Our target was an Hpt domain-containing protein from Cryomorphaceae, or possibly one domain of it: MKNQIIDIEGLRRLSGNDEAFISEILKLYTDQAAKDVIELENGSSLEDWNSVRFVVHRMRSSAVPLGLKDLVVLLKKVEMKLKEDIYENVQSEIEKIIAISKHAIDDAKHQLSLTSA

We started from this 87-residue minibinder: DEFERARSAIRKAAEKALAAGRISAKDADWILEYAEKLIKILRKRPPPAREQQLEFIIFQFSVFLDDDDDDEDDDEAAFLLRRLRRR

Folding the sequences together gives this model.
């Protein structure tokens, strides 16, 4: 599977080429995204759509700076559906969100391991 | 100083969103806690990069707190990246 989905060059541009800042941002992301995935799993299984809507909204703000375009599109789609009380296919879309988020967490951890050399 | 200004702005926006019912009290606590982590990281950075990094942090929270997304075909990720790349 292709491993890199985080836009590392974008982060370098956003940070003024500050590798230490980038590492701290990636660490914060991995910690927060792991919690978000758990909250999505719990909210989806309980059909607590108000909580799910808030979590996907929060996840979007974290995903945008990392250039995770496919994830941002899905997060926006689910948030808009839930605002309109449309639940068709939402469970499968949440599963995709979770899969991409886990991939992004793995990519962030990989990038962090490269900077510790 | 710029860190206190940023902290105050984030706190005020979170309180406004909470009062409007857009976020929960738990989420307001999360935003404030997360902002403190970012400010601690930023405070350790040299001034030239710091201003750009502060702008990045403020934008991340503005996306969260001003959330009614009615952008058409341009998503927020593409808009942000275009603005920041032109600097």
């Amino acid at each position: 599977m292709k491993n890199q989905i985080i836009d590392i060059e974008g982060l370098r541009r956003l940070s003024g080429n500050d590798e230490a800042f980038i590492s701290e941002i990636l660490k914060l992301y991995t910690d927060q995204a792991a919690k978000d995935v758990i909250e999505l799993e719990n909210g989806s299984s309980l059909e607590d759509w108000n909580s799910v809507r808030f979590v996907v909204h929060r996840m979007r703000s974290s995903a945008v700076p990392l250039g995770l375009k496919d994830l941002v599109v899905l997060l926006k789609k689910v948030e808009m559906k839930l605002k309109e009380d449309i639940y068709e296919n939402v469970q499968s879309e949440i599963e995709k969100i979770i899969a991409i988020s886990k991939h992004a967490i793995d990519d962030a951890k990989h990038q962090l391991s490269l900077t510790s050399a | 100083d710029e860190f206190e200004r940023a902290r105050s702005a984030i706190r005020k926006a979170a309180e406004k969103a909470l009062a409007a019912g857009r976020i929960s009290a738990k989420d307001a606590d999360w935003i404030l806690e997360y902002a403190e982590k970012l400010i601690k990281i930023l405070r350790k950075r040299p001034p030239p990069a710091r201003e750009q990094q502060l702008e990045f942090i403020i934008f991340q929270f503005s996306v969260f707190l001003d959330d009614d997304d009615d952008d058409e075909d341009d998503d927020e990720a593409a808009f942000l990246l275009r603005r920041l790349r032109r600097r």

The site was largely helical. The binder's second and third helices lay across a hydrophobic patch formed by the target's Leu14, Phe21, Ile25, Leu28 and Pro65, and extended toward its Phe54, His57, Arg58 and Ser61. Every structure and binding outcome here was computed, and nothing was measured.

## Design 1: R22K

We began in a binder loop, where Arg22 had no lasting contact with the target. With R22K, predicted affinity was about the same. Lysine kept the charge and likewise stayed clear of the target, so the starting design remained the running best.

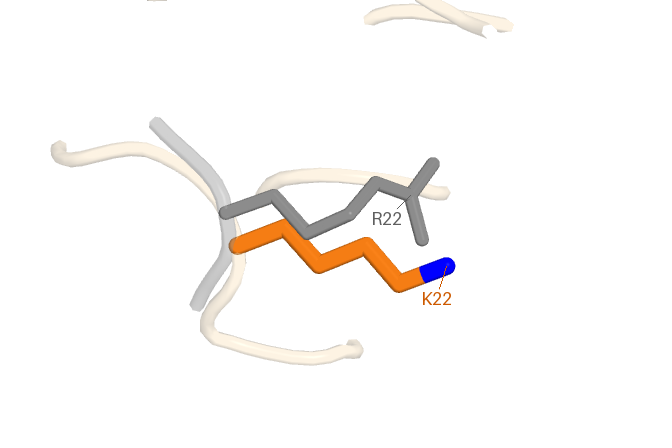
R22K has no target residue near enough to draw; these close-ups show old side chains in gray, new ones in orange and target residues in blue. Each close-up shows one of several predicted models, with close polar atoms joined by dashes; the text follows the consensus of the predictions, so the two can differ.

## Design 2: F56D

The binder's Phe56, on helix 3, sat among the target's Leu14, Phe21, Ile25 and Pro65. F56D was predicted to bind worse. No reliable pose emerged, probably because a small charged group suited that oily patch poorly.

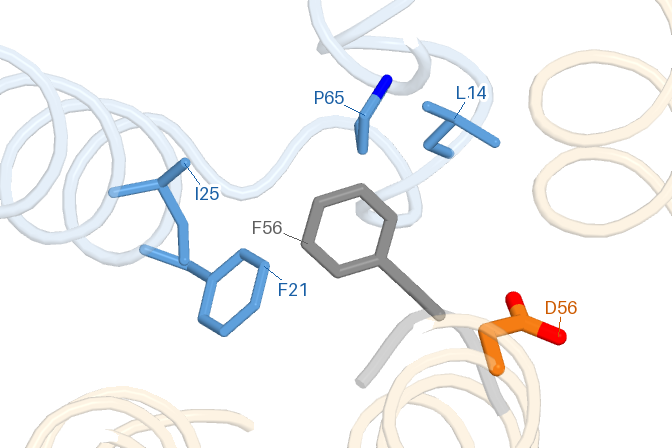
F56D beside the target's Leu14, Phe21, Ile25 and Pro65.

## Design 3: D27W/L81T/R85Y

The binder's Asp27 rested against the target's Phe54, while its Leu81 and Arg85, on helix 4, made no regular contact. Predicted affinity fell. The binder could not be placed with confidence, and no single substitution could be blamed.

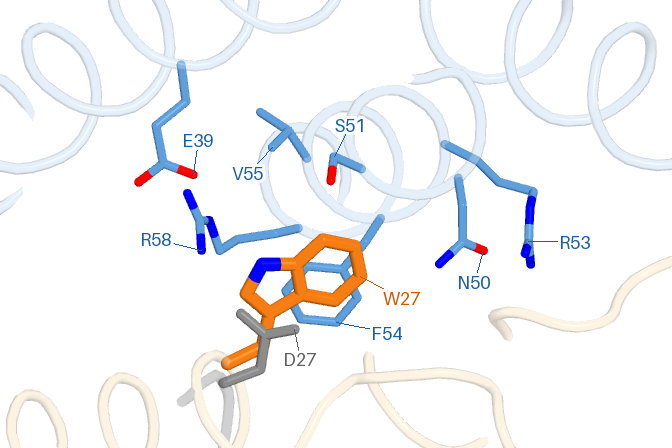
D27W with target residues including Arg53, Phe54 and Arg58.

## Design 4: D27E/D68L

Next, the binder's Asp27, beside the target's Phe54, changed together with Asp68, an unengaged loop residue. Predicted affinity hardly moved. Glu27 kept that contact, and both new side chains reached the target's His57. However, binder Phe64 lost its backbone hydrogen bond to His57, and binder Asp67 its salt bridge to target Lys83. Gains and losses may have cancelled.

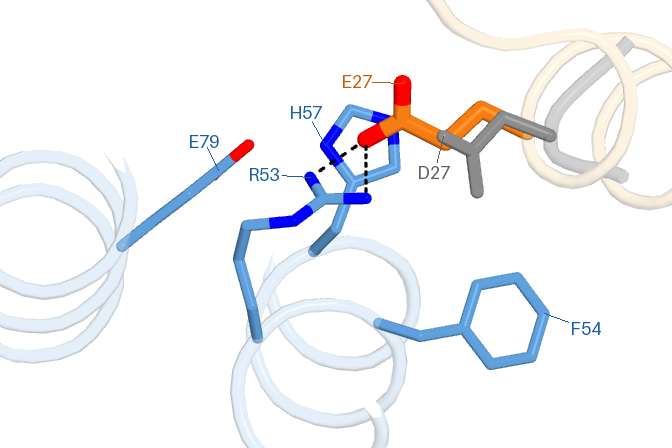
D27E near the target's Arg53, Phe54 and His57.

## Design 5: I41R/Q53Y/L81D

The binder's Ile41 touched the target's Phe21, Glu24 and Leu28. Its Gln53 hydrogen-bonded to target Asp18 and the Ser15 backbone, while its Leu81 had no steady partner. This design was predicted to bind far worse, and its pose was uncertain. Disturbing hydrophobic packing and hydrogen bonds together was a plausible cause.

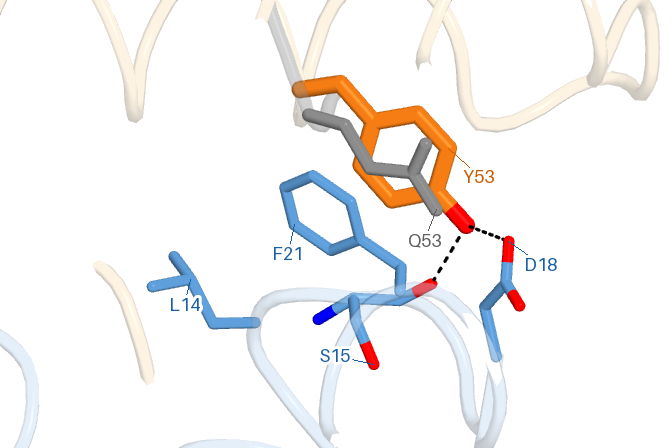
Q53Y beside the target's Leu14, Ser15, Asp18 and Phe21.

## Design 6: K26R

Lys26, on the binder's second helix, had no consistent target contact. With K26R, predicted affinity rose, giving us a new running best. Arginine lay against the target's Phe54, despite the like charge of target Arg58 nearby. Its flat guanidinium group probably suited the aromatic ring better than lysine's tip did.

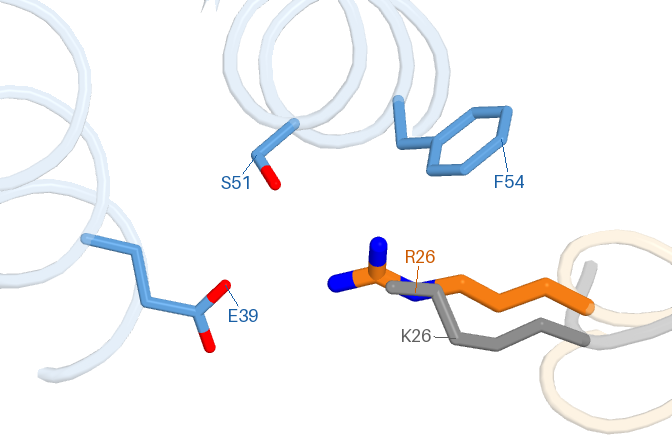
K26R with the target's Glu39, Ser51 and Phe54.

## Design 7: D68V

We returned to the binder's unengaged Asp68. D68V left predicted affinity essentially unchanged. Valine found no partner either, and although binder Asp70 gained a salt bridge to target Lys76, the substitution was not kept.

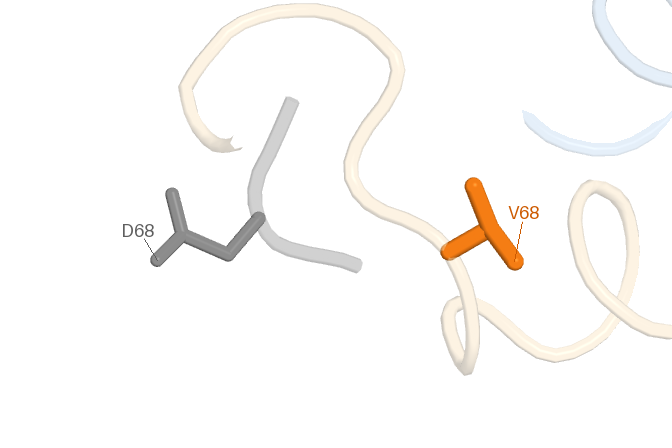
D68V, with no target residue close enough to show.

## Design 8: R85Y

The binder's Arg85, which had no stable hold on the target, now changed alone. Predicted affinity was lower. Yet tyrosine touched the target's Gly10 and Leu14 and hydrogen-bonded to its Pro65 backbone, while binder Ile41 lost target Leu28. These contacts did not clearly explain the result.

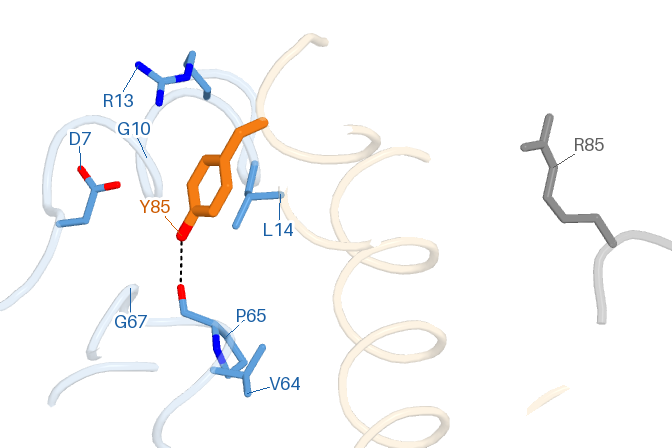
R85Y with target residues including Gly10, Leu14 and Pro65.

## Design 9: F59W

On helix 3, the binder's Phe59 leaned on the target's Val64 and Pro65. F59W was predicted to bind better and became the running best. Tryptophan kept those partners and reached target Leu14, so the larger ring probably covered the hydrophobic patch more fully. Binder Ile41 again lost target Leu28, suggesting that this loss was tolerable.

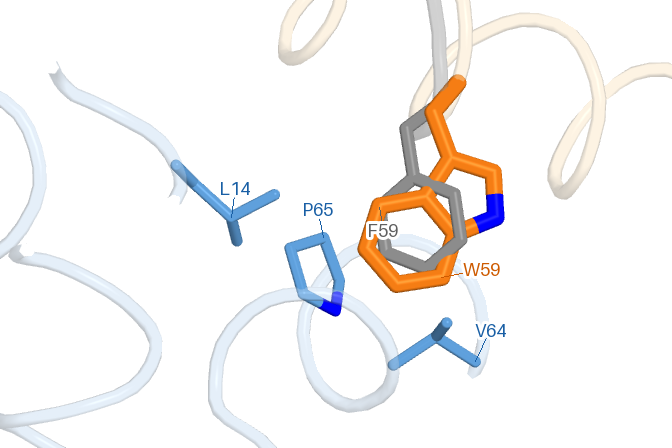
F59W beside the target's Leu14, Val64 and Pro65.

## Design 10: Q52K/D66S/D68V

The binder's Gln52 hydrogen-bonded to the target's Arg13 backbone and touched its Leu14. In the binder's acidic loop, Asp66 grazed target His57 and Arg60, and Asp68 was free. Predicted affinity was higher, and all three substitutions were carried forward.

Lys52 and Ser66 made only glancing contacts, but Val68 settled against the target's Lys76, Glu79 and Met80, and binder Asp69 paired with target Lys83. Since D68V alone had made little difference, the loop may have needed the combination to reseat.

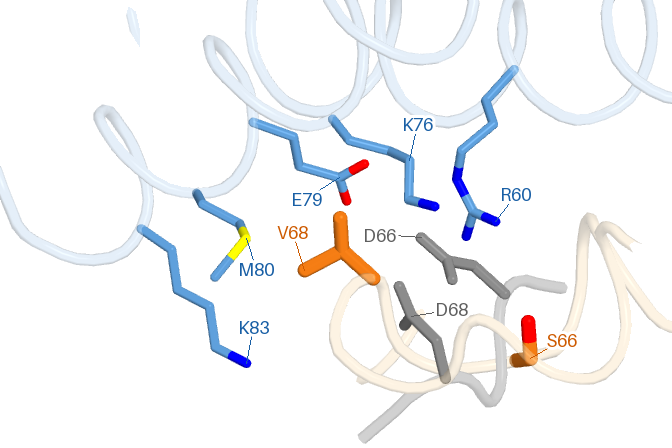
D68V and D66S near the target's Arg60, Lys76, Glu79, Met80 and Lys83.

## Design 11: R22Q/W30F

The binder's Arg22 was still away from the interface, while its Trp30 touched the target's Gln32 and Arg58. This pair was predicted to bind about as well as the running best and was not adopted. Gln22 stayed unengaged and Phe30 kept the same partners, so a smaller aromatic ring apparently sufficed.

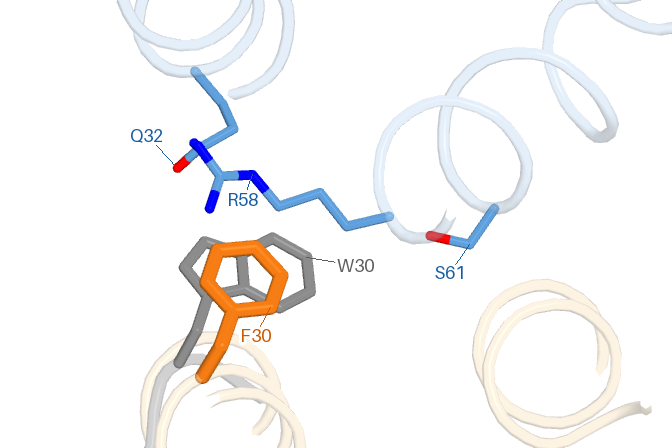
W30F with the target's Gln32, Arg58 and Ser61.

## Design 12: D74G

The binder's loop residue Asp74 formed salt bridges with the target's Arg60 and Lys76 and touched its Val64. Predicted affinity held steady with D74G, and the running best stood. Glycine made none of those contacts, suggesting that ion pairs from this presumably flexible loop position contributed little.

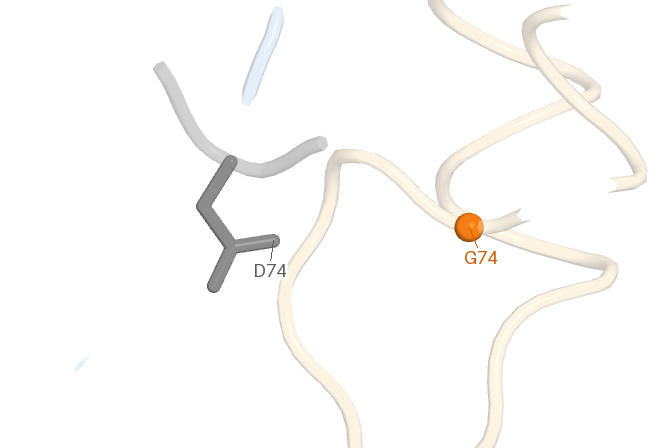
D74G, shown without target residues because none is near enough.

## Design 13: I41Q/F64M/V68K

The binder's Ile41 touched target Phe21 and Glu24, its Phe64 lay against target His57, Arg58 and Ser61, and its Val68 met target Lys76, Glu79 and Met80. Predicted affinity fell sharply, with no dependable pose. Several packing sites had changed at once, so their shares could not be separated.

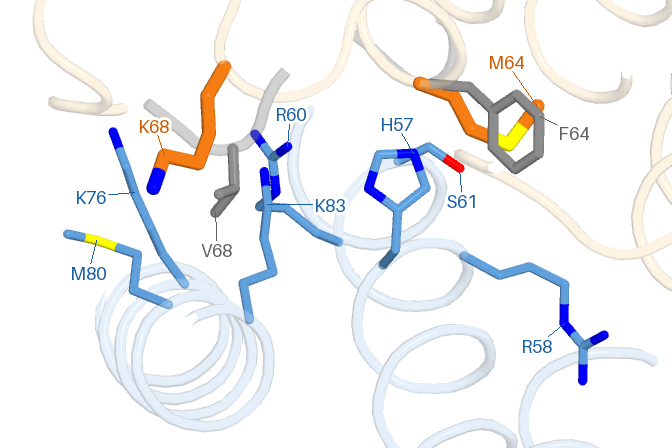
F64M and V68K with target residues including His57, Arg58, Ser61, Lys76 and Met80.

## Design 14: Y34R/Q60E

The binder's Tyr34 rested on the target's Leu28, and its Gln60 on target Ser61 and Pro65. Predicted affinity rose, making this the running best. Arg34 still touched Leu28, while Glu60 met the target's Ser61 and Ser62. A carboxylate may have suited those hydroxyls and the basic surroundings, though neither substitution was tested alone.

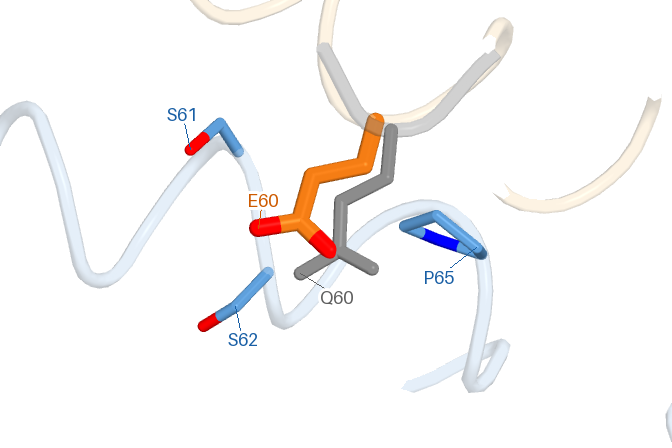
Q60E beside the target's Ser61, Ser62 and Pro65.

## Design 15: R45Q/W59T/D67H

The binder's Arg45 paired with target Asp18 and touched target Phe21. Its Trp59 covered target Leu14, Val64 and Pro65, and its Asp67 paired with target Lys83. The design was predicted to bind much worse. Gln45 kept Phe21, but the salt bridges from positions 45 and 67 vanished, and Thr59 only brushed Val64 and Pro65. Any of these losses could have mattered.

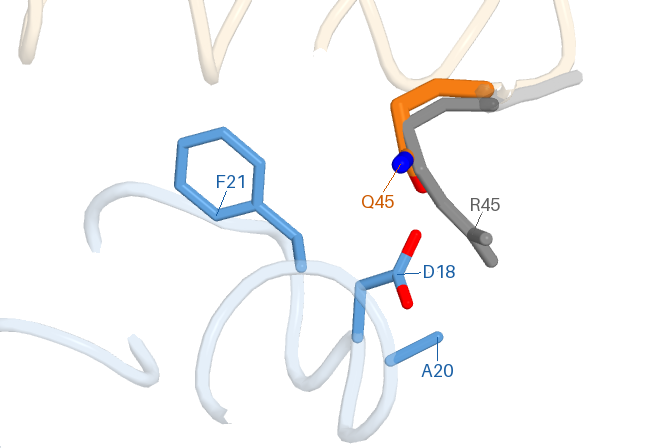
R45Q near the target's Asp18, Ala20 and Phe21.

## Design 16: D27N

By now, the binder's Asp27 formed a salt bridge with the target's Arg53. D27N lowered predicted affinity. Asparagine touched target Phe54 instead, and binder Glu60 lost target Ser62. Because the substitution preserved size, charge was the likely issue, consistent with glutamate having been tolerated here in design 4.

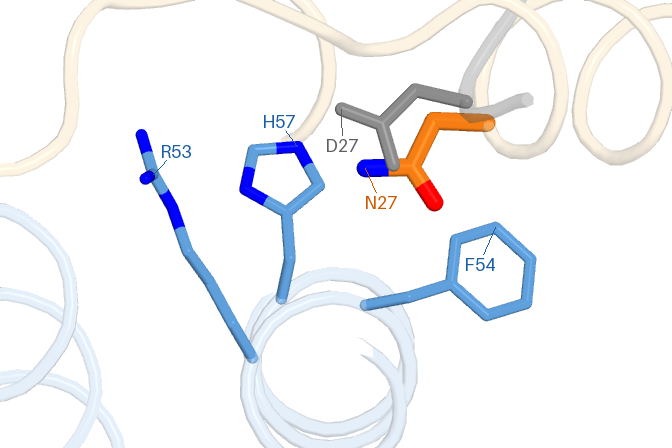
D27N with the target's Arg53, Phe54 and His57.

## Design 17: R26T/I41R

The binder's Arg26 hydrogen-bonded to target Ser51 and lay against target Phe54, while its Ile41 touched target Phe21, Glu24 and Leu28. Predicted affinity was far lower. Thr26 lost hold of the target, and Arg41 gained a salt bridge to Glu24 but gave up Phe21 and Leu28. Neighboring contacts also shifted, and the new polar interactions apparently could not replace the lost packing.

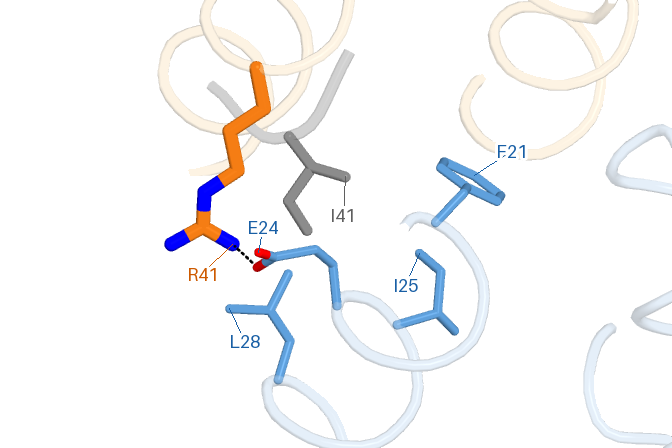
I41R beside the target's Phe21, Glu24, Ile25 and Leu28.

## Design 18: E60I

The binder's Glu60 sat against the target's Ser61 and Ser62. With E60I, predicted affinity fell steeply. Isoleucine touched target Pro65 instead, while binder Asp27 lost target Arg53 and binder Trp30 lost target Phe54. Since both glutamine and glutamate had been accommodated, this position probably needed a polar side chain.

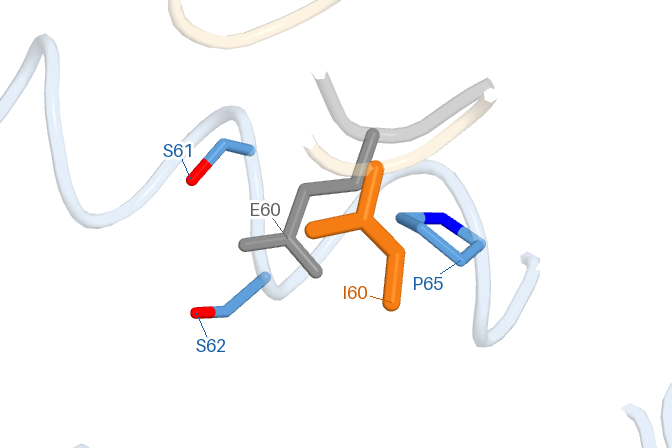
E60I near the target's Ser61, Ser62 and Pro65.

## What the predictions favored

Design 14 was the overall best, carrying K26R/Y34R/Q52K/F59W/Q60E/D66S/D68V. It had a confidently modelled interface and was predicted to bind far better than the start.

Its sequence was: DEFERARSAIRKAAEKALAAGRISARDADWILERAEKLIKILRKRPPPAREKQLEFIIWEFSVFLSDVDDDEDDDEAAFLLRRLRRR

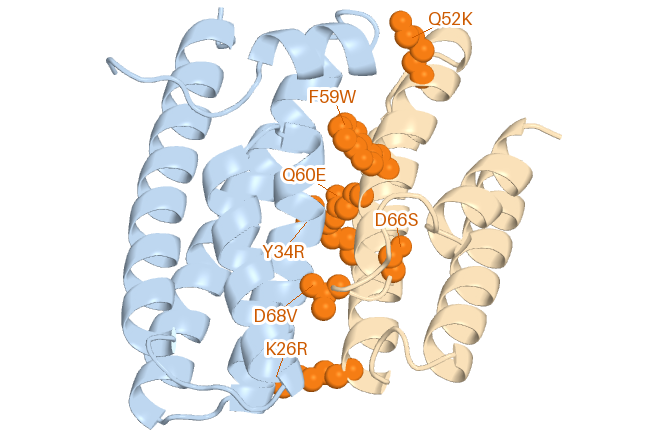
The final complex, with the target in pale blue, the binder in pale orange and side chains that differ from the start as orange spheres.

At the center, the predictions favored large aromatics, binder Phe56 and Trp59, over the target's patch around Leu14 and Pro65. They also supported a hydrophobic binder residue 41 beside target Phe21 and Leu28, though that position changed only alongside others.

Around this core, they favored binder Arg26 against target Phe54, an acid at 27 facing target Arg53, and a polar residue at 60, glutamate in the best design, by target Ser61 and Ser62. Either aromatic tried at binder position 30 served. The binder's Arg45, Gln53, Phe64 and Val68 also held interface contacts, but their individual worth remained uncertain.

The changes to avoid, on these predictions, were putting charge into the hydrophobic patch, shrinking its aromatic partners, neutralizing binder position 27, making 60 hydrophobic, and placing tyrosine at 85, where extra contacts came with lower predicted affinity.